The target is a type II toxin-antitoxin system RelE family toxin from Rothia nasimurium; the sequence shown may be one domain of it.

Target: MAYKVTLSRQAEKFLDRLLVGDRNSALDIHRALKELAENPRPIGSQKLEGSKNSYRIKVKVYRVLYRIDGDRIVVEVFKIGHRREVYRGL

Starting antibody Fv, heavy chain (HC) and light chain (LC): VH: EVQLVESGGALVQPGRSLRLSCAASGFTFSDYIMHWVRQAPGKGLEWVSGISGKNAETGYADSVKGRFTISRDNAKNSLYLQVNSLRAEDTALYYCVKDLYNLLSIIITQSALDYWGQGTLVTVSS VL: DIVMTQFPLSLPVTPGEPASISCRSSQSLLSSDGKNFLDWYLQKPGQSPQLLIYLASNRASGVPDRFSGSGSGTDFTLKISRVEAEDVGVYYCMQNYGPITFGQGTRLEIK

Co-folded model of the target and the binder:
Amino acid sequence: MAYKVTLSRQAEKFLDRLLVGDRNSALDIHRALKELAENPRPIGSQKLEGSKNSYRIKVKVYRVLYRIDGDRIVVEVFKIGHRREVYRGL
Amino acid sequence: EVQLVESGGALVQPGRSLRLSCAASGFTFSDYIMHWVRQAPGKGLEWVSGISGKNAETGYADSVKGRFTISRDNAKNSLYLQVNSLRAEDTALYYCVKDLYNLLSIIITQSALDYWGQGTLVTVSS
Amino acid sequence: DIVMTQFPLSLPVTPGEPASISCRSSQSLLSSDGKNFLDWYLQKPGQSPQLLIYLASNRASGVPDRFSGSGSGTDFTLKISRVEAEDVGVYYCMQNYGPITFGQGTRLEIK
Repeated sequence: MAYKVTLSRQAEKFLDRLLVGDRNSALDIHRALKELAENPRPIGSQKLEGSKNSYRIKVKVYRVLYRIDGDRIVVEVFKIGHRREVYRGL
Repeated sequence: EVQLVESGGALVQPGRSLRLSCAASGFTFSDYIMHWVRQAPGKGLEWVSGISGKNAETGYADSVKGRFTISRDNAKNSLYLQVNSLRAEDTALYYCVKDLYNLLSIIITQSALDYWGQGTLVTVSS
Repeated sequence: DIVMTQFPLSLPVTPGEPASISCRSSQSLLSSDGKNFLDWYLQKPGQSPQLLIYLASNRASGVPDRFSGSGSGTDFTLKISRVEAEDVGVYYCMQNYGPITFGQGTRLEIK
């Protein structure tokens, strides 16, 4: 059963900015999000240190940070950003 | 049917400002990325600016950064371009352009500028 | 910015003959999923540009099958198998891999 993937407002706005100025990267991230719907723990996914259910995947220089809710079958993408800054405020 | 109708172009002196408008119809305006593309008389096409649908995230060509501001009013199905500190090289026909991409479907879509308005002429002359 | 270079810039043709227009990008337009972010547009005299080909090789709705696009990476070609009088105008390639940029245009004329 496929997971429902939801995006935070920050993640949506980040993707929208990429669609206008770096469309190829935006589409690569969209593809990765579709893959998370089928498998929320793909090869290369790594659990975030100090978290119970938060993970990250890499897409080029970008990182997608997400949580898995197995009970509701939901993946919540709570942040997308450049690898240099995405971890700030975690 | 998709229609894009630009207005607001005029003859102005360097350093002045204009606000260009585009009235859109025939599609769910808020779903689509919109662009301004300009064409100097007898010259080729130059992308000026783009804006995403609901979140209104913007991008600009280097030649207009800091002087031009793209915006949209999704309730009025309208796209705008505020053009400030106009220079002779900004003289062009300004096209309102629809992108094929529809973010709401989260579909990996094709990159295409599928509908273009008739353009509104901005002439900057001393 | 990704620079798009078209050639030839002027292309006189005899009706009924084939035509070919080339476009070269300064960087690859090939995405990781195998799509090339390259479009072709036609601007007929006195008209706004209209989409002909998207993603290098797909014809837009209503475009005759005498138009075809090919190429990948940095080198792309638009071909017209038999030129008709209505094909007169300026042809532009465009990339949307990064911030949009256009080629200089190729003026197709009947000789």

Every structure and every effect on binding described here comes from a structure prediction model's assessment of the interface; nothing was measured.

The first step takes the starting antibody and makes the mutation HC Ser105Asp; each later step likewise alters the best design so far and is compared with it. The mutant ranks about level with its parent, which therefore stays as the best design so far. Residue 105, counted sequentially along the chain as everywhere here, lies in the long CDR-H3 loop. Neither the serine nor the aspartate makes a lasting contact with the target. A new negative charge that meets no partner probably has little to act on, which fits the flat result.

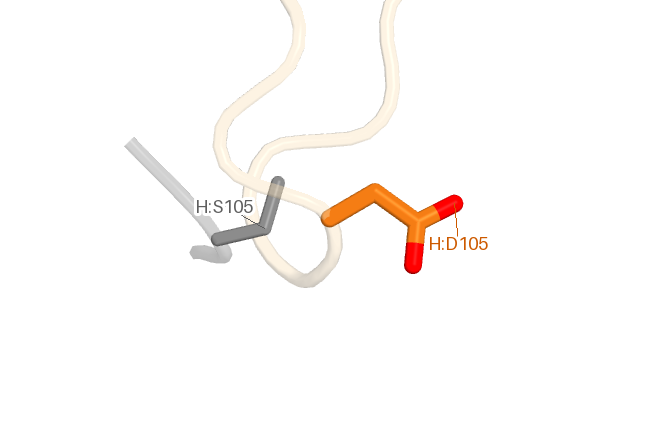
Close-up of HC Ser105Asp, with the old side chain in gray and the new one in orange; target residues would be blue, but none is close enough to be drawn. The close-ups each come from a single predicted structure, whose polar contacts are dashed; a bond that most other predictions lack is treated as absent in the text.

The second step combines HC Glu57Asp + LC Ser32Ala. The pair is predicted to destabilize the complex strongly, and the best design so far is unchanged. In CDR-H2, HC Glu57 lies against target Lys13, Asp16 and Arg17 and forms salt bridges with Lys13 and Arg17. In CDR-L1, LC Ser32 hydrogen-bonds to target Asp28. With both mutations in place, neither residue is positioned reliably by the model, so the new contacts cannot be read. Aspartate keeps the negative charge but is shorter, and alanine has no hydroxyl with which to hydrogen-bond; either loss could contribute, and the step does not separate them.

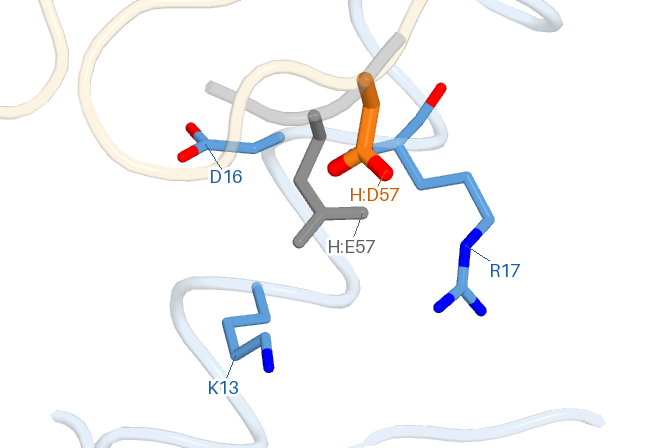
Close-up of HC Glu57Asp beside target Lys13, Asp16 and Arg17.

Next comes LC Phe37Tyr, in CDR-L1. It comes out neither ahead nor behind in the prediction, and the parent is kept. The phenylalanine rests on target Asn24 and Leu27, while the tyrosine keeps only Leu27. Around it, HC Tyr101 gains contact with target Arg23 and LC Ser31 gains a hydrogen bond to Asn24, but LC Asp33 lets go of Arg31. Tyrosine preserves the aromatic ring and adds a polar hydroxyl, a modest change that may explain why gains and losses roughly cancel.

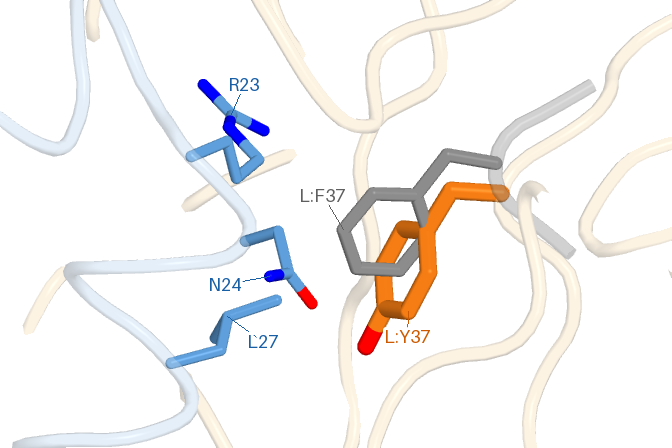
Close-up of LC Phe37Tyr with target Arg23, Asn24 and Leu27.

The mutation HC Ile51Leu follows, in CDR-H2. It ranks far lower than the best design so far, which stays in place. The original isoleucine only grazes target Val20, and the leucine has no dependable position in the predicted complex. Both side chains are nonpolar and similar in size, so the contacts do not account for so large a drop. A difference in shape may matter to the loop itself, but that is a guess.

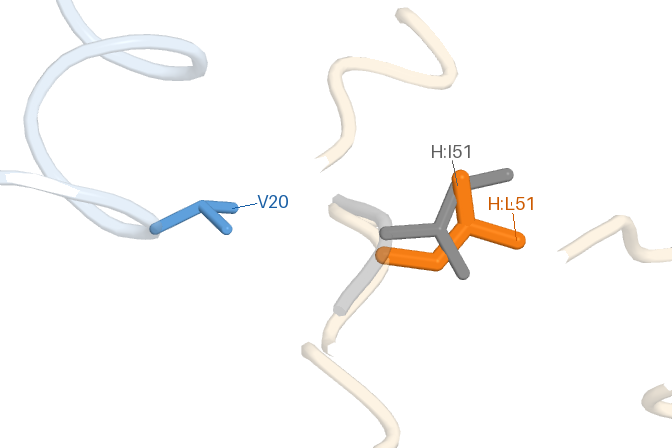
Close-up of HC Ile51Leu near target Val20.

In CDR-L3, LC Tyr97Phe is the next mutation. Its predicted affinity is essentially unchanged, so the parent carries on. LC Tyr97 lies against target Asn24 and hydrogen-bonds to it through both its side chain and its backbone. Phenylalanine retains the packing, although neither hydrogen bond appears in its model. The aromatic ring, common to both residues, may therefore matter more here than the hydroxyl.

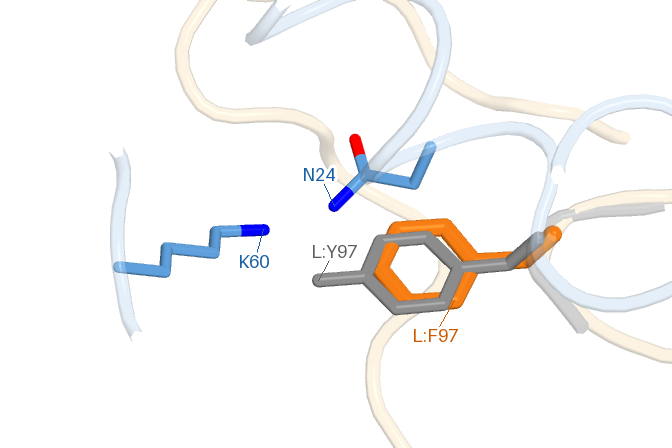
Close-up of LC Tyr97Phe with target Asn24 and Lys60.

HC Gly59Arg + HC Tyr101Phe are then made together. The double mutant is expected to reduce affinity, and it is set aside. HC Gly59, in CDR-H2, comes only marginally near target Val20; the arginine lies over Val20 and Gly21 but also sits close to target Arg17, another positive charge. HC Tyr101, in CDR-H3, contacts target Leu19, and the phenylalanine reaches Leu19, Arg23 and Leu27, with HC Leu103 joining on Leu19. The pair thus ranks worse despite more contacts. Repulsion between the two arginines is a plausible reason, though the two mutations are not tested apart.

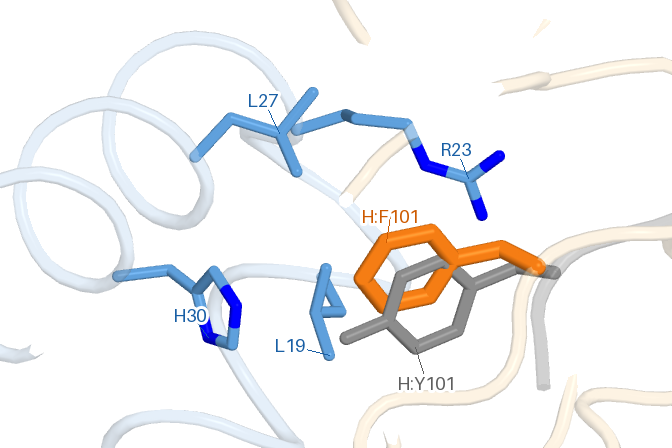
Close-up of HC Tyr101Phe with target Leu19, Arg23, Leu27 and His30.

The light chain's position 97 changes again, this time as LC Tyr97Asp. This version ranks worse than the best design so far, which remains the tyrosine-bearing parent. The tyrosine's packing and hydrogen bonds at target Asn24 give way to an aspartate that the model cannot place with confidence. Aspartate is small, charged and without a ring, so it probably cannot replace the broad aromatic surface that tyrosine and phenylalanine share.

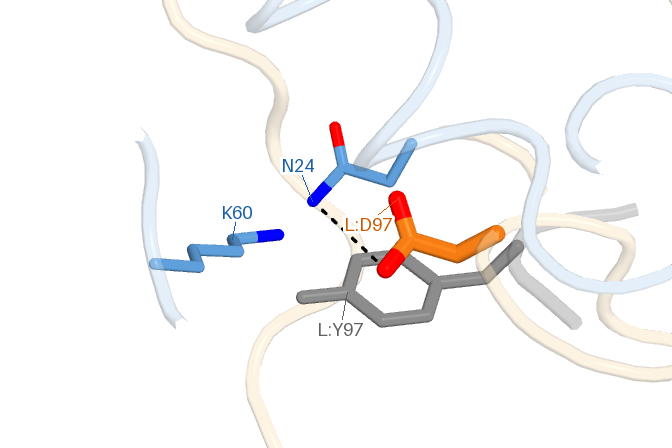
Close-up of LC Tyr97Asp with target Asn24 and Lys60.

LC Ser31Asn, in CDR-L1, is the following mutation. It is expected to enhance affinity and becomes the best design so far. The serine makes only slight contact with target Asn24, whereas the asparagine hydrogen-bonds to Asn24, Asp28 and Arg31. Its longer, polar side chain can likely engage this polar stretch of the target's surface in a way the short serine does not.

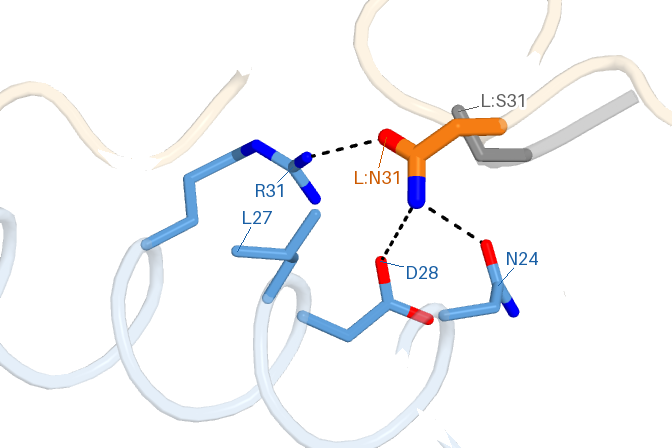
Close-up of LC Ser31Asn with target Asn24, Leu27, Asp28 and Arg31.

With LC Asn31 carried forward, the next mutation is HC Gly50Ile in CDR-H2. The mutant falls behind in the prediction, and its parent is retained. The glycine is only just in touch with target Val20; the isoleucine makes full contact there. HC Tyr101 also gains packing and a hydrogen bond at target His30, and HC Leu103 reaches Glu12. Against this, HC Glu57 loses its salt bridge with Lys13, and LC Asn31 loses its hydrogen bonds to Asn24 and Arg31. A bulky side chain in place of glycine may push the neighboring contacts out of register, at a cost greater than the gain on Val20.

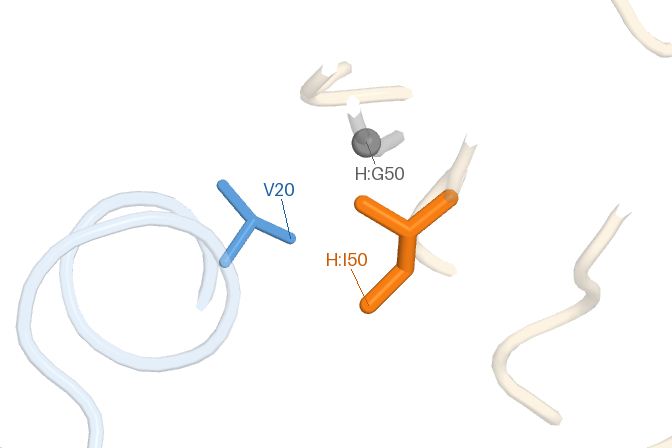
Close-up of HC Gly50Ile at target Val20.

LC Tyr97Val returns to CDR-L3. It is predicted to destabilize the complex, so the tyrosine stays. The valine still touches target Asn24, and its backbone hydrogen-bonds to both Arg23 and Asn24. HC Ser111 gains contact with Arg23, while LC Asn31 loses its hydrogen bond to Arg31. Backbone bonding and some packing are evidently not enough in the model; valine's lack of an aromatic ring is the likeliest shortfall, in line with phenylalanine holding level and aspartate falling behind.

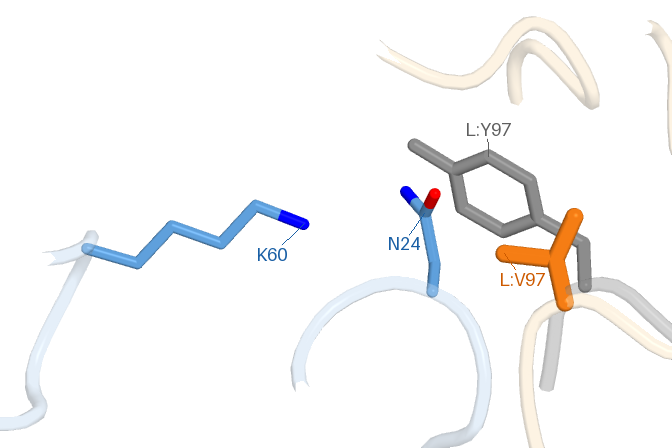
Close-up of LC Tyr97Val with target Asn24 and Lys60.

The mutation HC Ala112Gly, late in CDR-H3, comes next. It ranks higher than its parent and is carried forward as the best design so far. Neither alanine nor glycine has a lasting contact with the target, and the one recorded change nearby is a loss, that of the hydrogen bond between LC Asn31 and target Arg31. The contacts do not explain the gain. Glycine allows a backbone more freedom, which might let the loop settle differently, but nothing here confirms it.

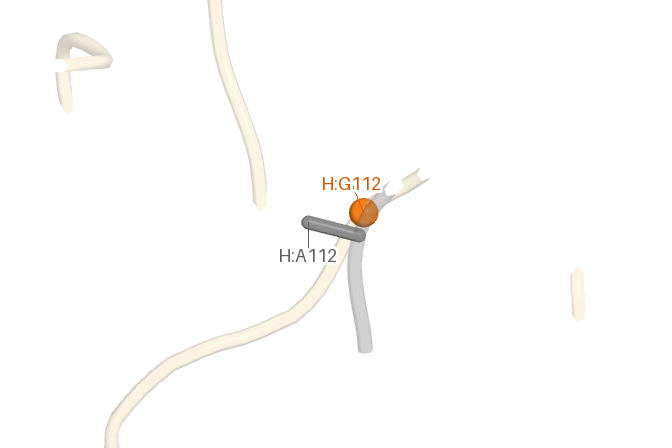
Close-up of HC Ala112Gly, with no target residue close enough to be drawn.

HC Ser105Asp is made once more, now alongside LC Asn31 and HC Gly112. Again the ranking hardly moves, and the parent is kept. Position 105 still has no lasting contact with the target in either form, although HC Ile106 next to it gives up its packing on target Leu27. The changed background leaves the earlier reading intact: a charge here seems to find nothing to pair with.

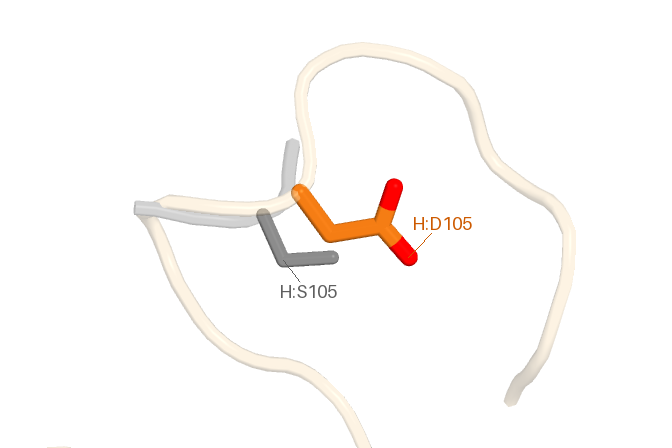
Close-up of HC Ser105Asp in the newer background, again with no target residue close enough to be drawn.

The next step joins HC Asn55Lys + HC Asp99Gln. Together they rank far worse than the best design so far, which is unchanged. HC Asn55, in CDR-H2, packs against target Lys13 and Asp16 and hydrogen-bonds to Asp16. The lysine adds contact and a salt bridge with Glu12, but also comes near the like-charged Arg9. In CDR-H3, HC Asp99 forms a salt bridge with target Arg23, of which glutamine keeps only a faint contact. HC Tyr101 also leaves Arg23, and HC Ile106 leaves Leu27. Swapping a charged partner of Arg23 for a neutral one is a likely cost, as is a positive charge near Arg9, but their shares cannot be told apart.

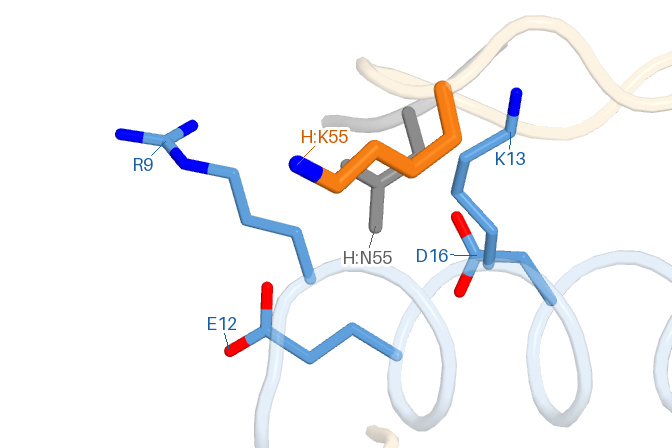
Close-up of HC Asn55Lys with target Arg9, Glu12, Lys13 and Asp16.

HC Ile106Gly + LC Gly98Lys are introduced together. The pair is predicted to stabilize the complex and becomes the best design so far. In CDR-H3, HC Ile106 packs on target Leu27 and His30, and the glycine retains only a trace of contact with His30. In CDR-L3, LC Gly98 lies at the margin of Gly21 and Asp22, while the lysine packs on Asp22 and forms a salt bridge with it. Opposite charges make that new contact a reasonable contributor, yet the step alone cannot say which mutation brings the gain.

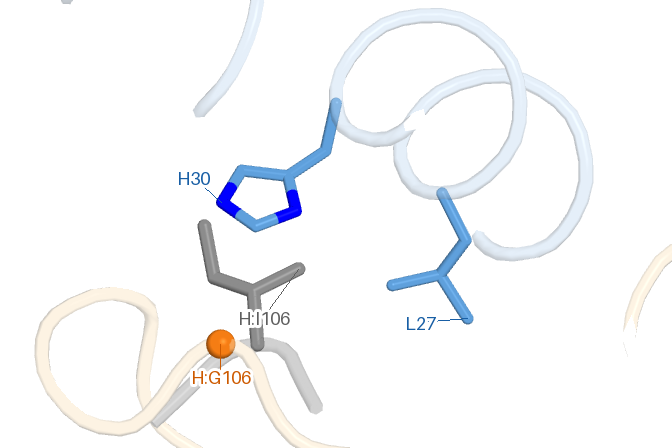
Close-up of HC Ile106Gly with target Leu27 and His30.

Position 37 of the light chain is then revisited with LC Phe37Leu. The mutant comes out ahead in the prediction and is carried forward. In this background the phenylalanine touches only target Leu27; the leucine contacts both Asn24 and Leu27. Elsewhere, HC Ile33 gains packing on Val20 and LC Asp33 on Arg31. A smaller, flexible nonpolar side chain may fit beside Leu27 better than a ring, which would also agree with tyrosine bringing no benefit earlier.

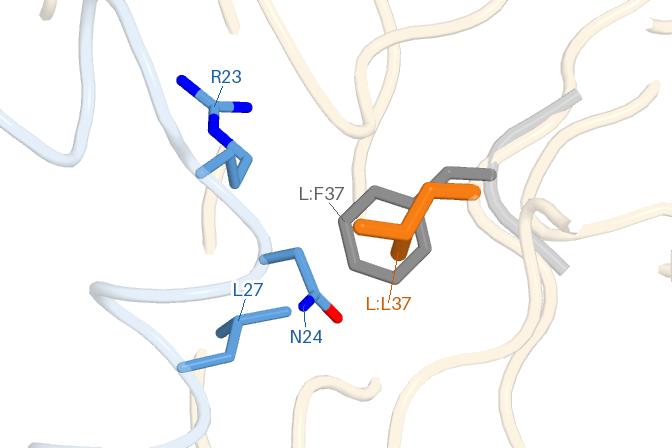
Close-up of LC Phe37Leu with target Arg23, Asn24 and Leu27.

LC Leu30Met, also in CDR-L1, follows. Its rank is much the same as its parent's, and the parent is kept. The leucine has only a passing contact with target Asn24, and the methionine has none that lasts. Exchanging one nonpolar side chain for another at the rim of the interface would be expected to matter little.

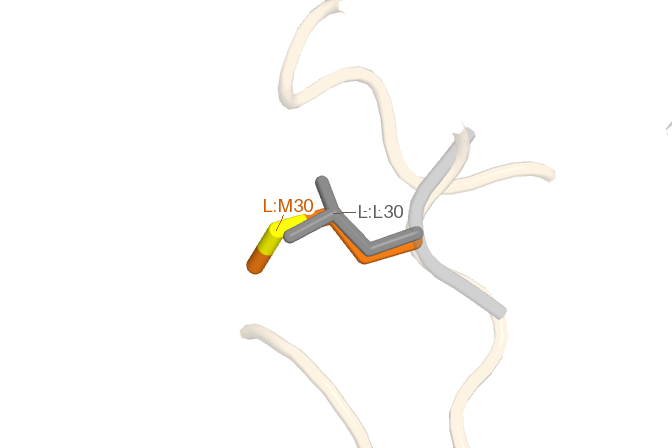
Close-up of LC Leu30Met, with no target residue close enough to be drawn.

LC Lys98Gly restores the glycine in CDR-L3 while leaving HC Gly106 in place. The predicted affinity is about the same, so the lysine-bearing design remains the best so far. The salt bridge with target Asp22 disappears, leaving slight contact with Gly21 and Asp22. In this background, then, the salt bridge adds little by itself, perhaps because it is exposed at the edge. That hints that HC Ile106Gly matters more to the earlier gain, without proving it, since LC Leu37 has arrived in between.

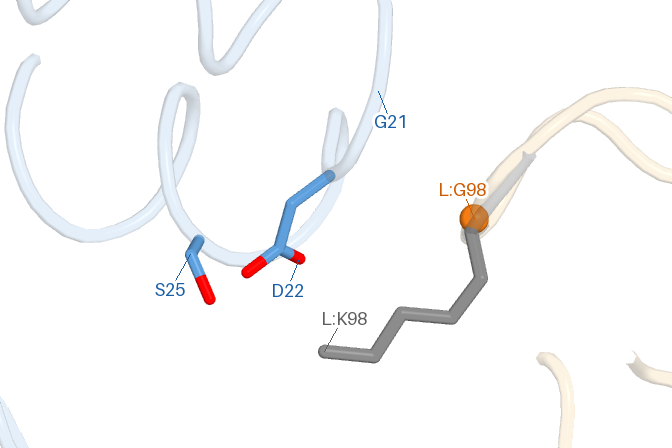
Close-up of LC Lys98Gly with target Gly21, Asp22 and Ser25.

The last mutation is HC Ser52Arg, in CDR-H2. It is expected to reduce affinity severely, and the best design so far stands. The serine packs on target Asp16 and hydrogen-bonds to it; the arginine replaces that bond with a salt bridge and also covers Leu19. Meanwhile HC Ile33 loses Val20 and HC Asn55 loses Lys13. The much larger side chain probably displaces its neighbors, so even a well-matched charge does not pay for itself.

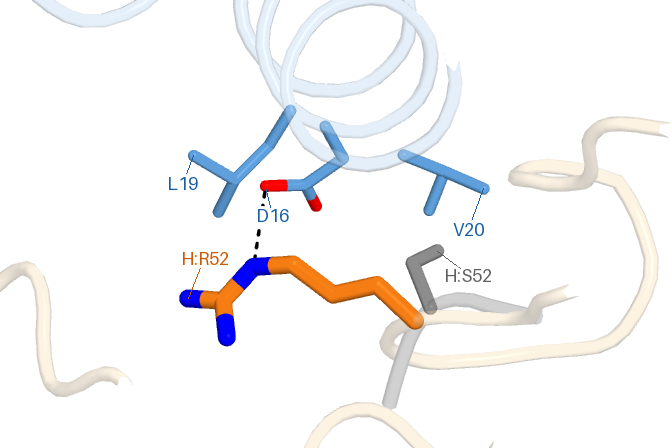
Close-up of HC Ser52Arg with target Asp16, Leu19 and Val20.

The overall best design therefore carries LC Ser31Asn, HC Ala112Gly, HC Ile106Gly, LC Gly98Lys and LC Phe37Leu, and it ranks far better than the starting antibody in the prediction.

Final design, HC and LC: VH: EVQLVESGGALVQPGRSLRLSCAASGFTFSDYIMHWVRQAPGKGLEWVSGISGKNAETGYADSVKGRFTISRDNAKNSLYLQVNSLRAEDTALYYCVKDLYNLLSGIITQSGLDYWGQGTLVTVSS VL: DIVMTQFPLSLPVTPGEPASISCRSSQSLLNSDGKNLLDWYLQKPGQSPQLLIYLASNRASGVPDRFSGSGSGTDFTLKISRVEAEDVGVYYCMQNYKPITFGQGTRLEIK

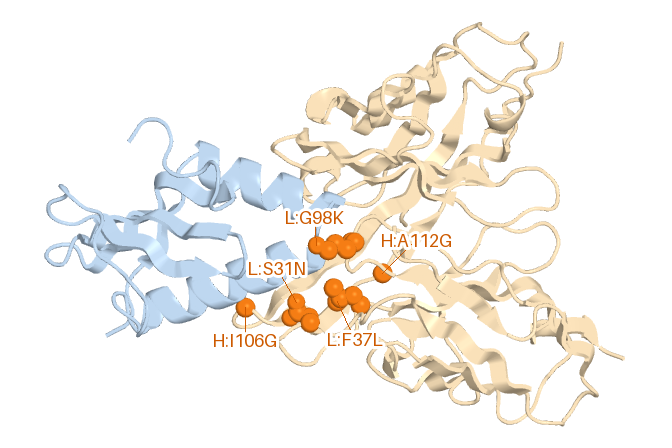
The whole final complex, with the target in pale blue, the binder in pale orange and the side chains that differ from the start shown as orange spheres.

Taken together, the predictions favor a binder that matches the charged and polar helical surface of this target while leaving its tightest contacts uncrowded. In CDR-H2, small polar residues at HC 52 and 55 suit target Asp16, and a glutamate at HC 57 suits Lys13 and Arg17; shortening it ranks far worse, though only in company with LC Ser32Ala. Added bulk or positive charge in this loop is best avoided: isoleucine at HC 50 and arginine at HC 52 both rank worse alone, as do arginine at HC 59 and lysine at HC 55 within pairs. Even the mild HC Ile51Leu is costly, for reasons the contacts do not show.

In CDR-H3, an acidic residue at HC 99 appears to suit Arg23, with the same caution about a paired test. HC 105 tolerates serine or aspartate, and glycine is favored at HC 112 and perhaps at HC 106. On the light chain, LC 97 calls for an aromatic side chain over Asn24, LC 31 for an asparagine able to hydrogen-bond with Asn24 and Asp28, and LC 37 for a compact nonpolar residue against Leu27. A lysine at LC 98 can pair with Asp22 but seems optional. Extra contacts alone are a poor guide, since several mutations that gain them still rank worse.